# Mutating a minibinder against a Streptomyces ricin B lectin domain protein

The target was a ricin B lectin domain-containing protein from Streptomyces.

Target sequence: MHLKRTLAVGASAFALSLFLAPASASALEAETGGGGTSPLLAQFVEGGGTADLAVQAAPAIGYIYNQSGKCLEIENSSKSNGARAQQWDCKGQGGSKWGMADAGGGTYYLVNAHSGKCLEIENSSTANGARAQQWDCKGQAGSKWKFYVVHGQSAKVVNAKSGKCLEIENSSKSNGARAQQWDCNGQLGAYWH

Starting binder: MKEKIEAVKEIRFRLQWGKQIVRTEKNNNPELTEEEKKEYEEIIKKFKEALKILLEIKELLEQ

Predicted complex (target, then binder):
């Protein structure tokens, strides 16, 4: 099997899709490119908390779009622990901007740029329908996410503890529809870009 | 100047999104040959280089 043919098909289509995405900045990855345990991550684990993750994420901040065309946001741009995640029209509201911070093992924190808090599943639940919310970034298991390609630019955002997908309830297209986790069944409300 | 900085941050966010998708494919596709995994590693390396260059651009804009 000739490597060029296989990679040319996959690599060309993939690279083109990435550059055709909306003009957006990506969340900060470790700029050193290297360590498994960056100084910032170690500081977080030892007691840095929300502020250290916000520093990691700050140079790469963007929107997370649902298949509905709406943005993942924290309701009312709240800075409070427990504030619910939902979708809303992408109007540039502070609670709709996110960064990614490396959480190790191929997982990421999703850090709200307005509050500095992490997207989590409440109580690190593994149940279908468990609500998504923000909470201080304490390294809790329900705040770690993996990204799996679906098609083109779209990905499933999978909770690393439960293996379930971040979704908008009922694949709703409405403003204010809640975000939650659910089995990854191919529902359109679980596709993000 | 603020708008340009925000645009650079947004471009960096999209590159990290894409880099993670490639990393997940490399790590979780059992049908990849070792040669194909190496090609994905090179692509990830290029994402990291681009992210570093954009960070330098952001820092220049902040002066």
């Amino acid at each position: 099997m000739h490597l060029k043919r296989t990679l040319a098909v996959g690599a060309s289509a993939f690279a083109l899709s990435l550059f055709l995405a909306p003009a957006s900045a990506s969340a900060l990855e470790a700029e050193t490119g290297g360590g498994g345990t960056s100084p910032l991550l170690a500081q977080f684990v030892e007691g840095g908390g929300t502020a250290d993750l916000a520093v990691q994420a700050a140079p790469a901040i963007g929107y997370i779009y649902n298949q509905s065309g709406k943005c993942l946001e924290i309701e009312n741009s709240s800075k409070s622990n427990g504030a619910r995640a939902q979708q809303w029209d992408c109007k540039g509201q502070g609670g709709s901007k996110w960064g990614m911070a490396d959480a190790g093992g191929g997982t990421y924190y999703l850090v709200n740029a307005h509050s500095g808090k992490c997207l989590e599943i409440e109580n690190s639940s593994t149940a279908n329908g468990a609500r998504a919310q923000q909470w201080d970034c304490k390294g809790q298991a329900g705040s770690k996410w993996k990204f799996y390609v679906v098609h083109g630019q779209s990905a499933k955002v999978v909770n690393a503890k439960s293996g379930k997908c971040l979704e908008i309830e009922n694949s709703s297209k409405s403003n204010g529809a809640r975000a939650q986790q659910w089995d990854c069944n191919g529902q359109l409300g679980a596709y993000w870009h | 100047m603020k708008e340009k900085i925000e645009a650079v941050k947004e471009i960096r966010f999209r590159l990290q999104w894409g880099k993670q998708i490639v990393r997940t494919e490399k790590n979780n596709n059992p049908e990849l040959t070792e040669e194909e995994k190496k090609e994905y590693e090179e692509i990830i390396k290029k994402f990291k280089e681009a992210l570093k260059i954009l960070l330098e651009i952001k820092e220049l804009l902040e002066q």

The structures and binding effects described here, however plausible, were all computed rather than measured.

## Step 1: E10F

What E10F did to predicted binding, relative to the starting design, was reduce it. E10, in the binder's first helix, had shared a backbone-to-backbone hydrogen bond with target I61, whereas the variant could not be placed reliably. Phenylalanine has the same backbone groups, so the trouble presumably lay in adding a bulky ring or losing the carboxylate.

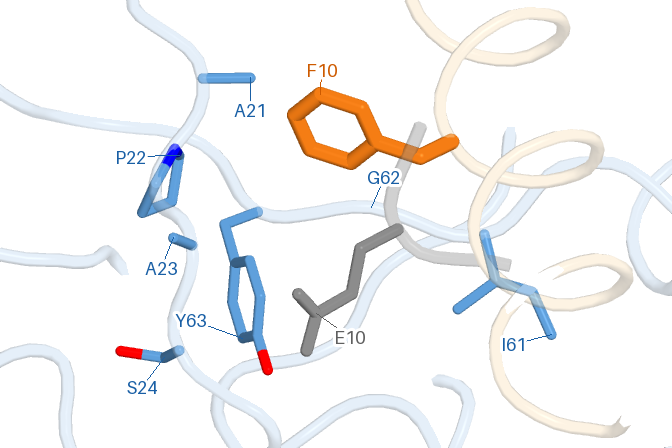
E10F near target I61, G62 and Y63, with the old side chain in gray, the new one in orange and target residues in blue. Only one of the repeated predictions is pictured each time, with dashes for its possible hydrogen bonds; the discussion ignores those that don't recur across predictions.

## Step 2: F47Y

With F47Y, the consequence was better predicted binding. Neither residue at this second-helix position held a steady contact with the target, so direct contacts did not explain the gain. The binder's pose shifted, suggesting that the added hydroxyl acted indirectly. F47Y was carried forward.

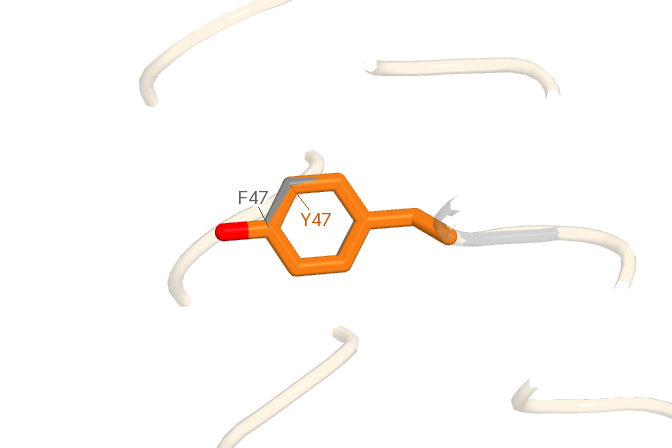
F47Y, with the old binder laid onto the new pose and no target residue near enough to draw.

## Step 3: K9R, L55D and E59H

In predicted binding, the K9R, L55D and E59H variant fell far below the best design so far. K9 had rested against target P59 and made a backbone hydrogen bond with I61. R9 lay against both and bonded to the backbone of target V55, Q56 and A58. In the binder's second helix, L55D gave up a nonpolar contact with target P59, while position 59 had no lasting contact either way.

As the pose moved, binder R12 and K58 also lost target P59, and binder W17 lost target M100. These losses may have outweighed the new contacts, but no single mutation could be blamed.

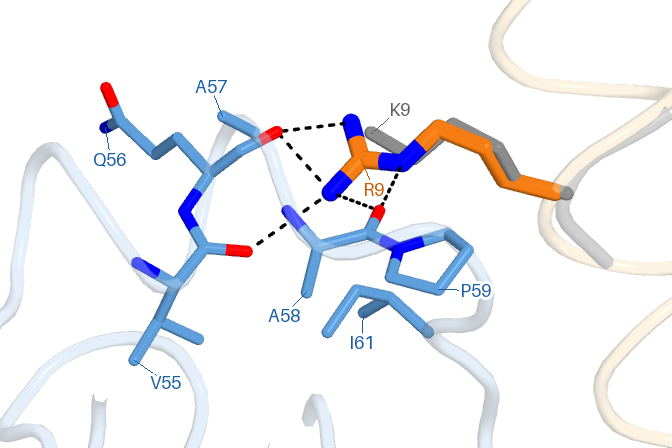
K9R beside target V55 to P59 and I61, with the old binder laid onto the new pose.

## Step 4: E62L

The effect of E62L was to weaken modelled binding relative to the best design so far. Neither side chain, near the binder's C-terminus, engaged the target steadily, yet the pose changed and binder K9, R12 and K58 lost contacts with target P59. Leucine may have been a poor match for a position that was probably exposed to water.

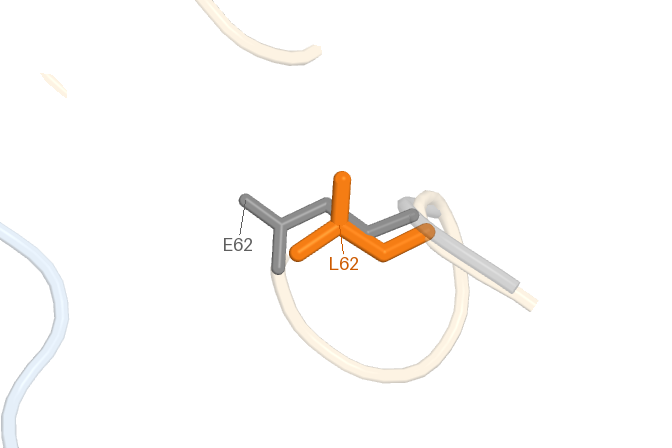
E62L, with the old binder superimposed on the new pose and no target residue within drawing range.

## Step 5: F13Y

For F13Y, the result was far worse predicted binding. F13, in the first helix, had nestled among target A60, I61, G62, I64, W98, G99 and M100, and with tyrosine no dependable pose emerged. The only chemical difference was a hydroxyl, which suggested that this largely nonpolar pocket had no room or no hydrogen-bond partner for it.

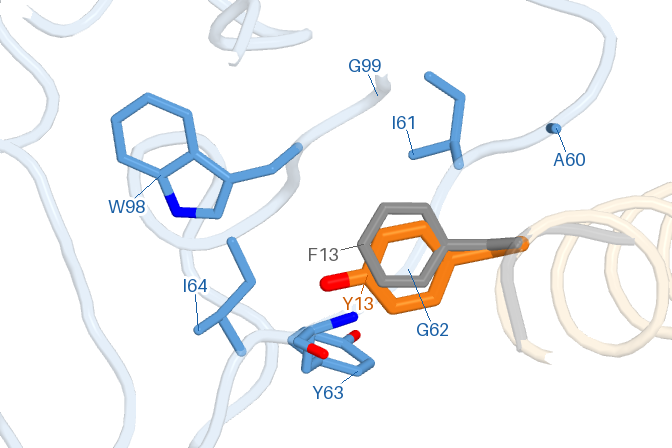
F13Y among target A60 to I64, W98 and G99, with the variant laid onto the earlier design's pose.

## Step 6: K9I, I21N and L55I

The variant carrying K9I, I21N and L55I greatly underperformed the best design so far in computed binding. Binder K9 and L55 had both leaned on target P59, and I21, in the first helix, had sat against target V149, Q153 and A155. Afterward, the binding arrangement was uncertain. A polar amide facing valine and alanine was a plausible liability, though its effect could not be separated from the other two.

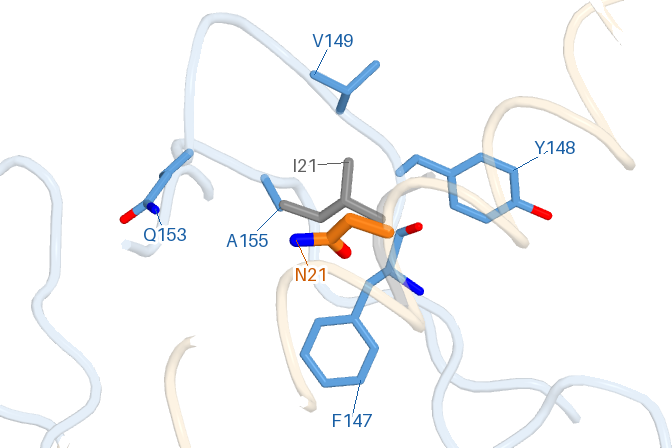
I21N near target F147, V149, Q153 and A155, with the variant placed on the earlier design's pose.

## Step 7: E10D

What E10D did was lower predicted binding. In the best design so far, E10 only grazed target I61 and Y63. D10 brushed those residues and G62 in a shifted pose. Such light contacts explained little, but keeping the negative charge on a shorter side chain was evidently not enough.

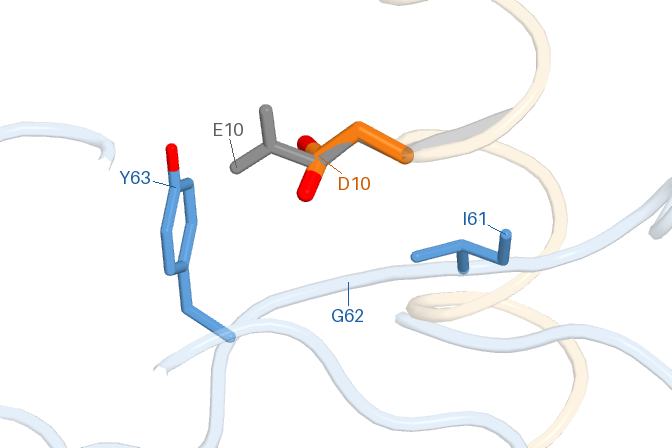
E10D beside target I61, G62 and Y63, with the old binder laid onto the new pose.

## Step 8: I11S, R23D and K48D

The joint consequence of I11S, R23D and K48D was far better predicted binding, and all three were carried forward. Positions 11 and 48, in the first and second helices respectively, had no stable target contact before or after. R23, in the first helix, had formed a salt bridge with target D102 and a hydrogen bond with Y108. D23 also bonded to Y108 and now lay against it, but brought a like charge close to D102, which would normally be a penalty.

The binder resettled, with F13 gaining target Y63 and Q20 gaining target M100. Binder R12 moved its hydrogen bond from the backbone of target P59 to that of A58, and binder K9 let go of target P59 and I61. The new seating may have more than paid for the repulsion, but the credit belonged to the three mutations together.

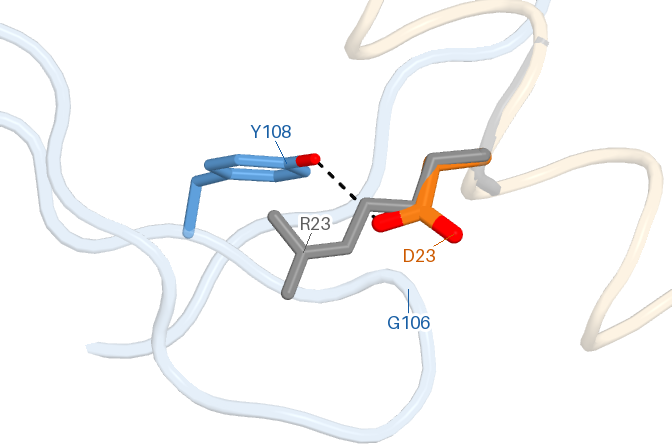
R23D beside target G106 and Y108, with the old binder superimposed on the new pose.

## Step 9: E62R

The E62R variant's predicted binding roughly paralleled that of the best design so far, and E62 was kept. The glutamate had made no consistent contact, and the arginine only skimmed target A27 and E31 as the pose shifted. Read alongside E62L, this hinted that staying polar mattered more here than the sign of the charge.

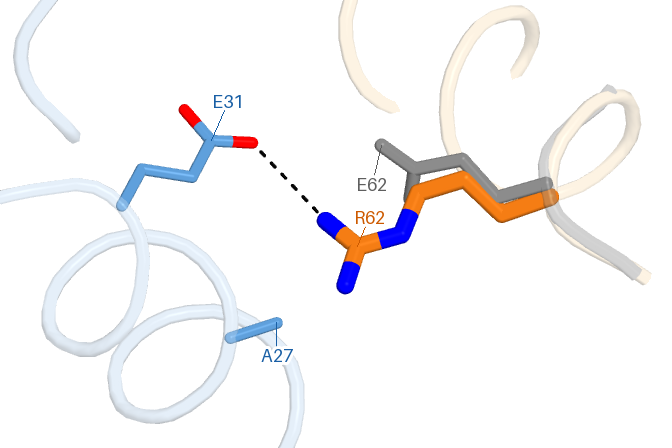
E62R near target A27 and E31, with the old binder laid onto the new pose.

## Step 10: E10H

The effect of E10H on modelled binding was to reduce it. E10 by now had no steady partner, and H10 made only glancing contact with target I61 and G62. Binder K9 and R12 returned to their earlier contacts, while R12 and L55 lost target A58. Glutamate had thus ranked above phenylalanine, aspartate and histidine, for reasons its own contacts left unclear.

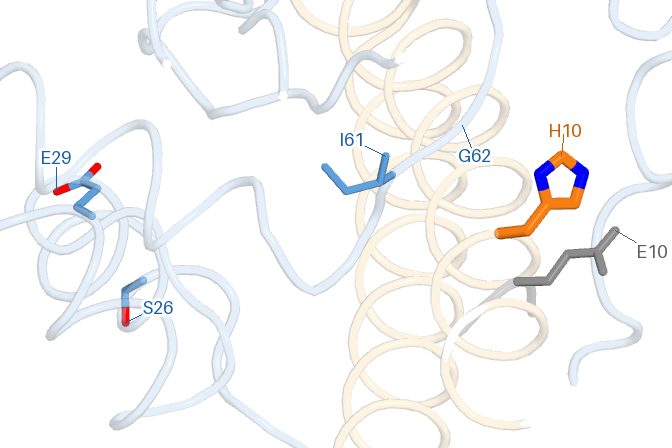
E10H with target S26, E29, I61 and G62.

## Step 11: D23E

With D23E, predicted binding became far worse. E23 kept the hydrogen bond to target Y108 but no longer packed against that residue. The pose moved, and although binder K9 gained contacts, R12, F13 and Q16 lost target A58, Y63 and M100, respectively. Since the charge was unchanged, the extra methylene was the likely problem. A preference for a short side chain would also fit the earlier replacement of arginine.

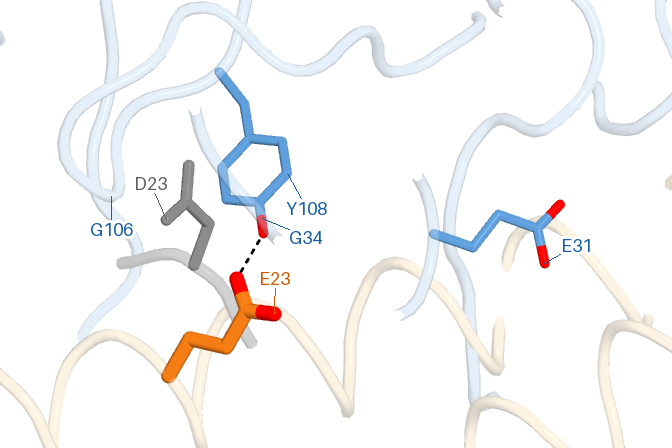
D23E with target E31, G34, G106 and Y108.

## Step 12: Q16W

The Q16W variant trailed the best design so far by a wide margin in predicted binding. Q16, in the first helix, had rested on target M100, and the tryptophan version had no well-defined placement. Aromatic rings often pair well with methionine, but an indole was probably too large for this space.

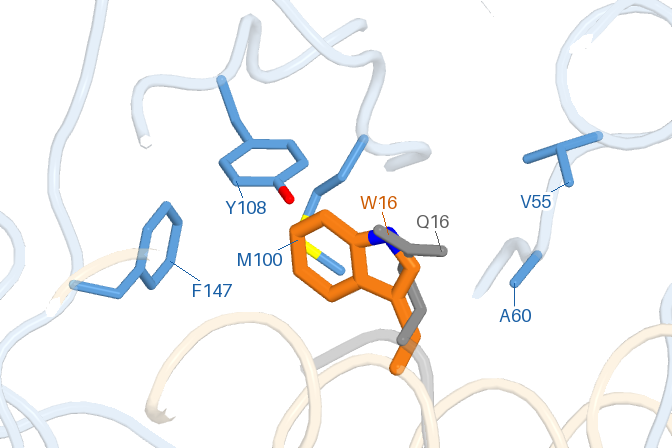
Q16W near target A60, M100, Y108 and F147, with the variant laid onto the earlier design's pose.

## Step 13: S11R

What S11R did to computed binding was weaken it. S11 had no persistent target contact, and R11 just reached target A21. The binder shifted, so that K9 regained target P59 and I61 while R12 and L55 lost target A58. As with E10H and D23E, a poorer prediction accompanied the loss of that R12 hydrogen bond, suggesting that the long, charged side chain disturbed the overall seating.

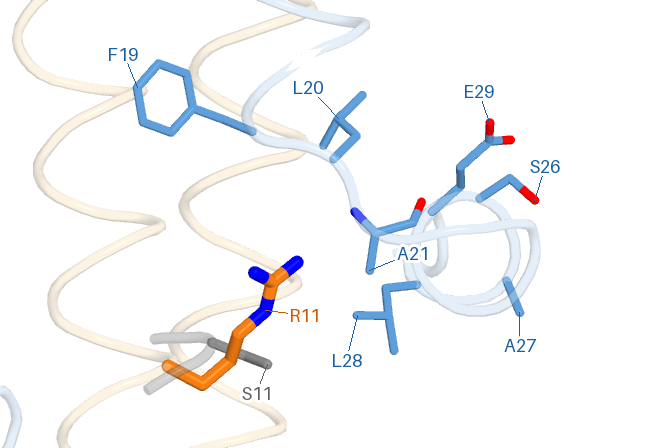
S11R with target F19 to A21 and S26 to E29.

## Step 14: R14Y, Y40F and Y47L

For R14Y, Y40F and Y47L together, the result was much worse predicted binding. R14, in the first helix, had hydrogen-bonded to the backbone of target Y63. In the second helix, Y40 had no regular partner and Y47 lightly touched target A15, L18 and F19. The variant gave no trustworthy pose. Losing arginine's hydrogen-bond donors or the tyrosine favored in step 2 could each have contributed.

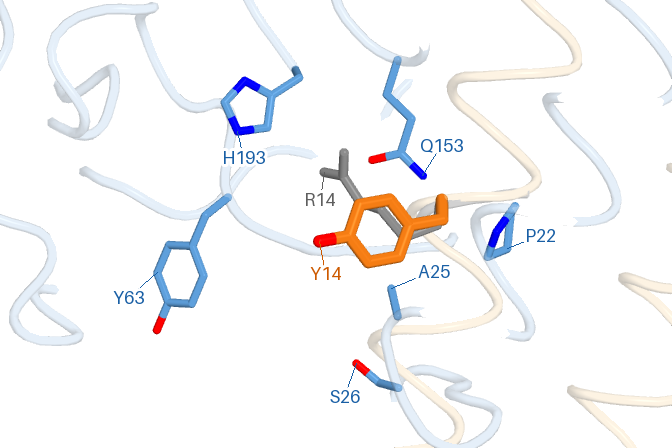
R14Y near target Y63, Q153 and H193, with the variant placed on the earlier design's pose.

## Step 15: Q20A

The Q20A variant outperformed the best design so far in predicted binding and was carried forward. Q20, in the first helix, had lain against target M100, Y108 and F147. Alanine retained the two aromatic partners, while the pose adjusted and binder F13 lost target Y63. A methyl group may have suited those rings better than a polar amide, and alanine also favors helix formation.

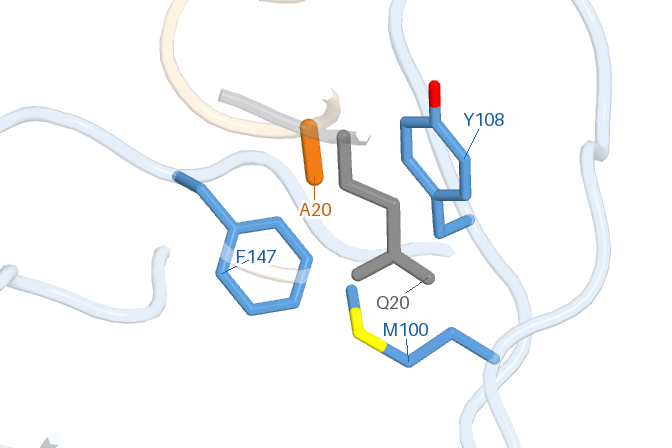
Q20A with target M100, Y108 and F147.

## Step 16: R12W, W17T and N28L

The combined effect of R12W, W17T and N28L was to reduce predicted binding sharply. All three sat in the first helix. R12 had bonded to the backbone of target A58 and rested on A60, and N28 had hydrogen-bonded to target K146. W17 had fitted among target I64, M100, F147, A155, V157, W192 and H193, with a hydrogen bond to the Q153 backbone.

No reliable complex was predicted for the variant. Threonine could hardly fill a tryptophan's space, and leucine's side chain cannot hydrogen-bond, but each mutation's share remained unknown.

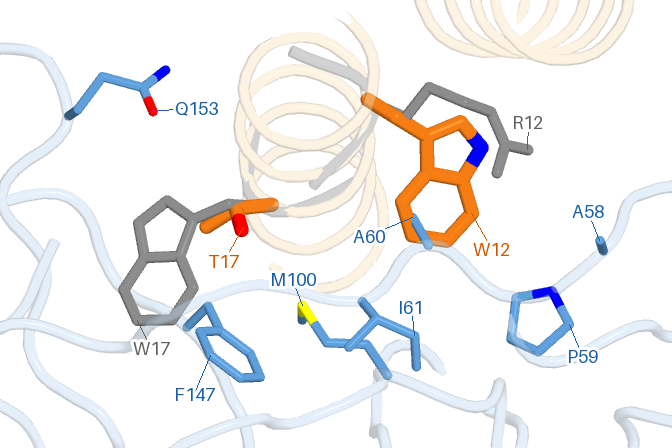
W17T and R12W near target A58 to I61, M100, F147 and Q153, with the variant laid onto the earlier design's pose.

## The best design overall

The design from step 15, carrying I11S, Q20A, R23D, F47Y and K48D, ranked highest. Its predicted binding was far better than the starting design's, and its interface was modelled with confidence.

Final binder: MKEKIEAVKESRFRLQWGKAIVDTEKNNNPELTEEEKKEYEEIIKKYDEALKILLEIKELLEQ

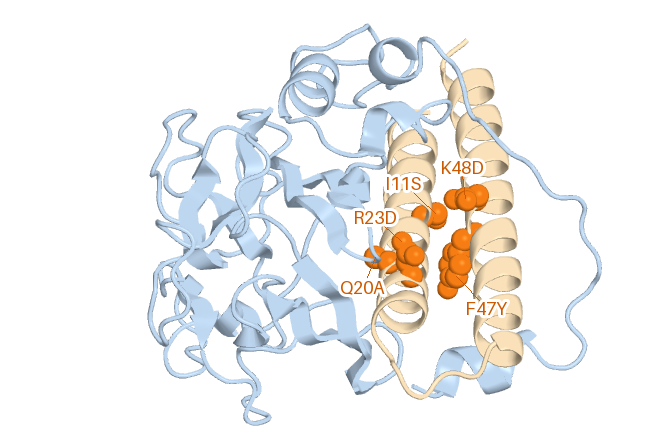
The whole final complex, with the target in pale blue, the binder in pale orange and side chains that differ from the start as orange spheres.

## What this target wanted from a binder

The predictions favored an interface carried by the binder's first helix. Its nonpolar center was F13 against target A60, I61, G62, I64 and M100, W17 in the neighboring pocket reaching target W192, and I21 against target F147, V149 and A155. Short side chains suited the surface around target Y108, with alanine at binder position 20 and aspartate at 23.

Hydrogen bonds surrounded this center. Binder R12 reached the target backbone at A58, R14 at Y63 and H193, and T24 at G106 and F147, while N28 bonded to target K146. The second helix touched the target sparingly, yet tyrosine was preferred to phenylalanine at 47. The predictions also favored keeping binder E10, a charged residue at 62, and S11 and D48 as a set with D23.

They disfavored a hydroxyl on binder F13, tryptophan at 16, a longer acid at 23 and arginine at 11, along with the combinations that removed R12, R14, W17 or I21. Added contacts alone were a poor guide, since mutations often changed how the whole binder sat on the target.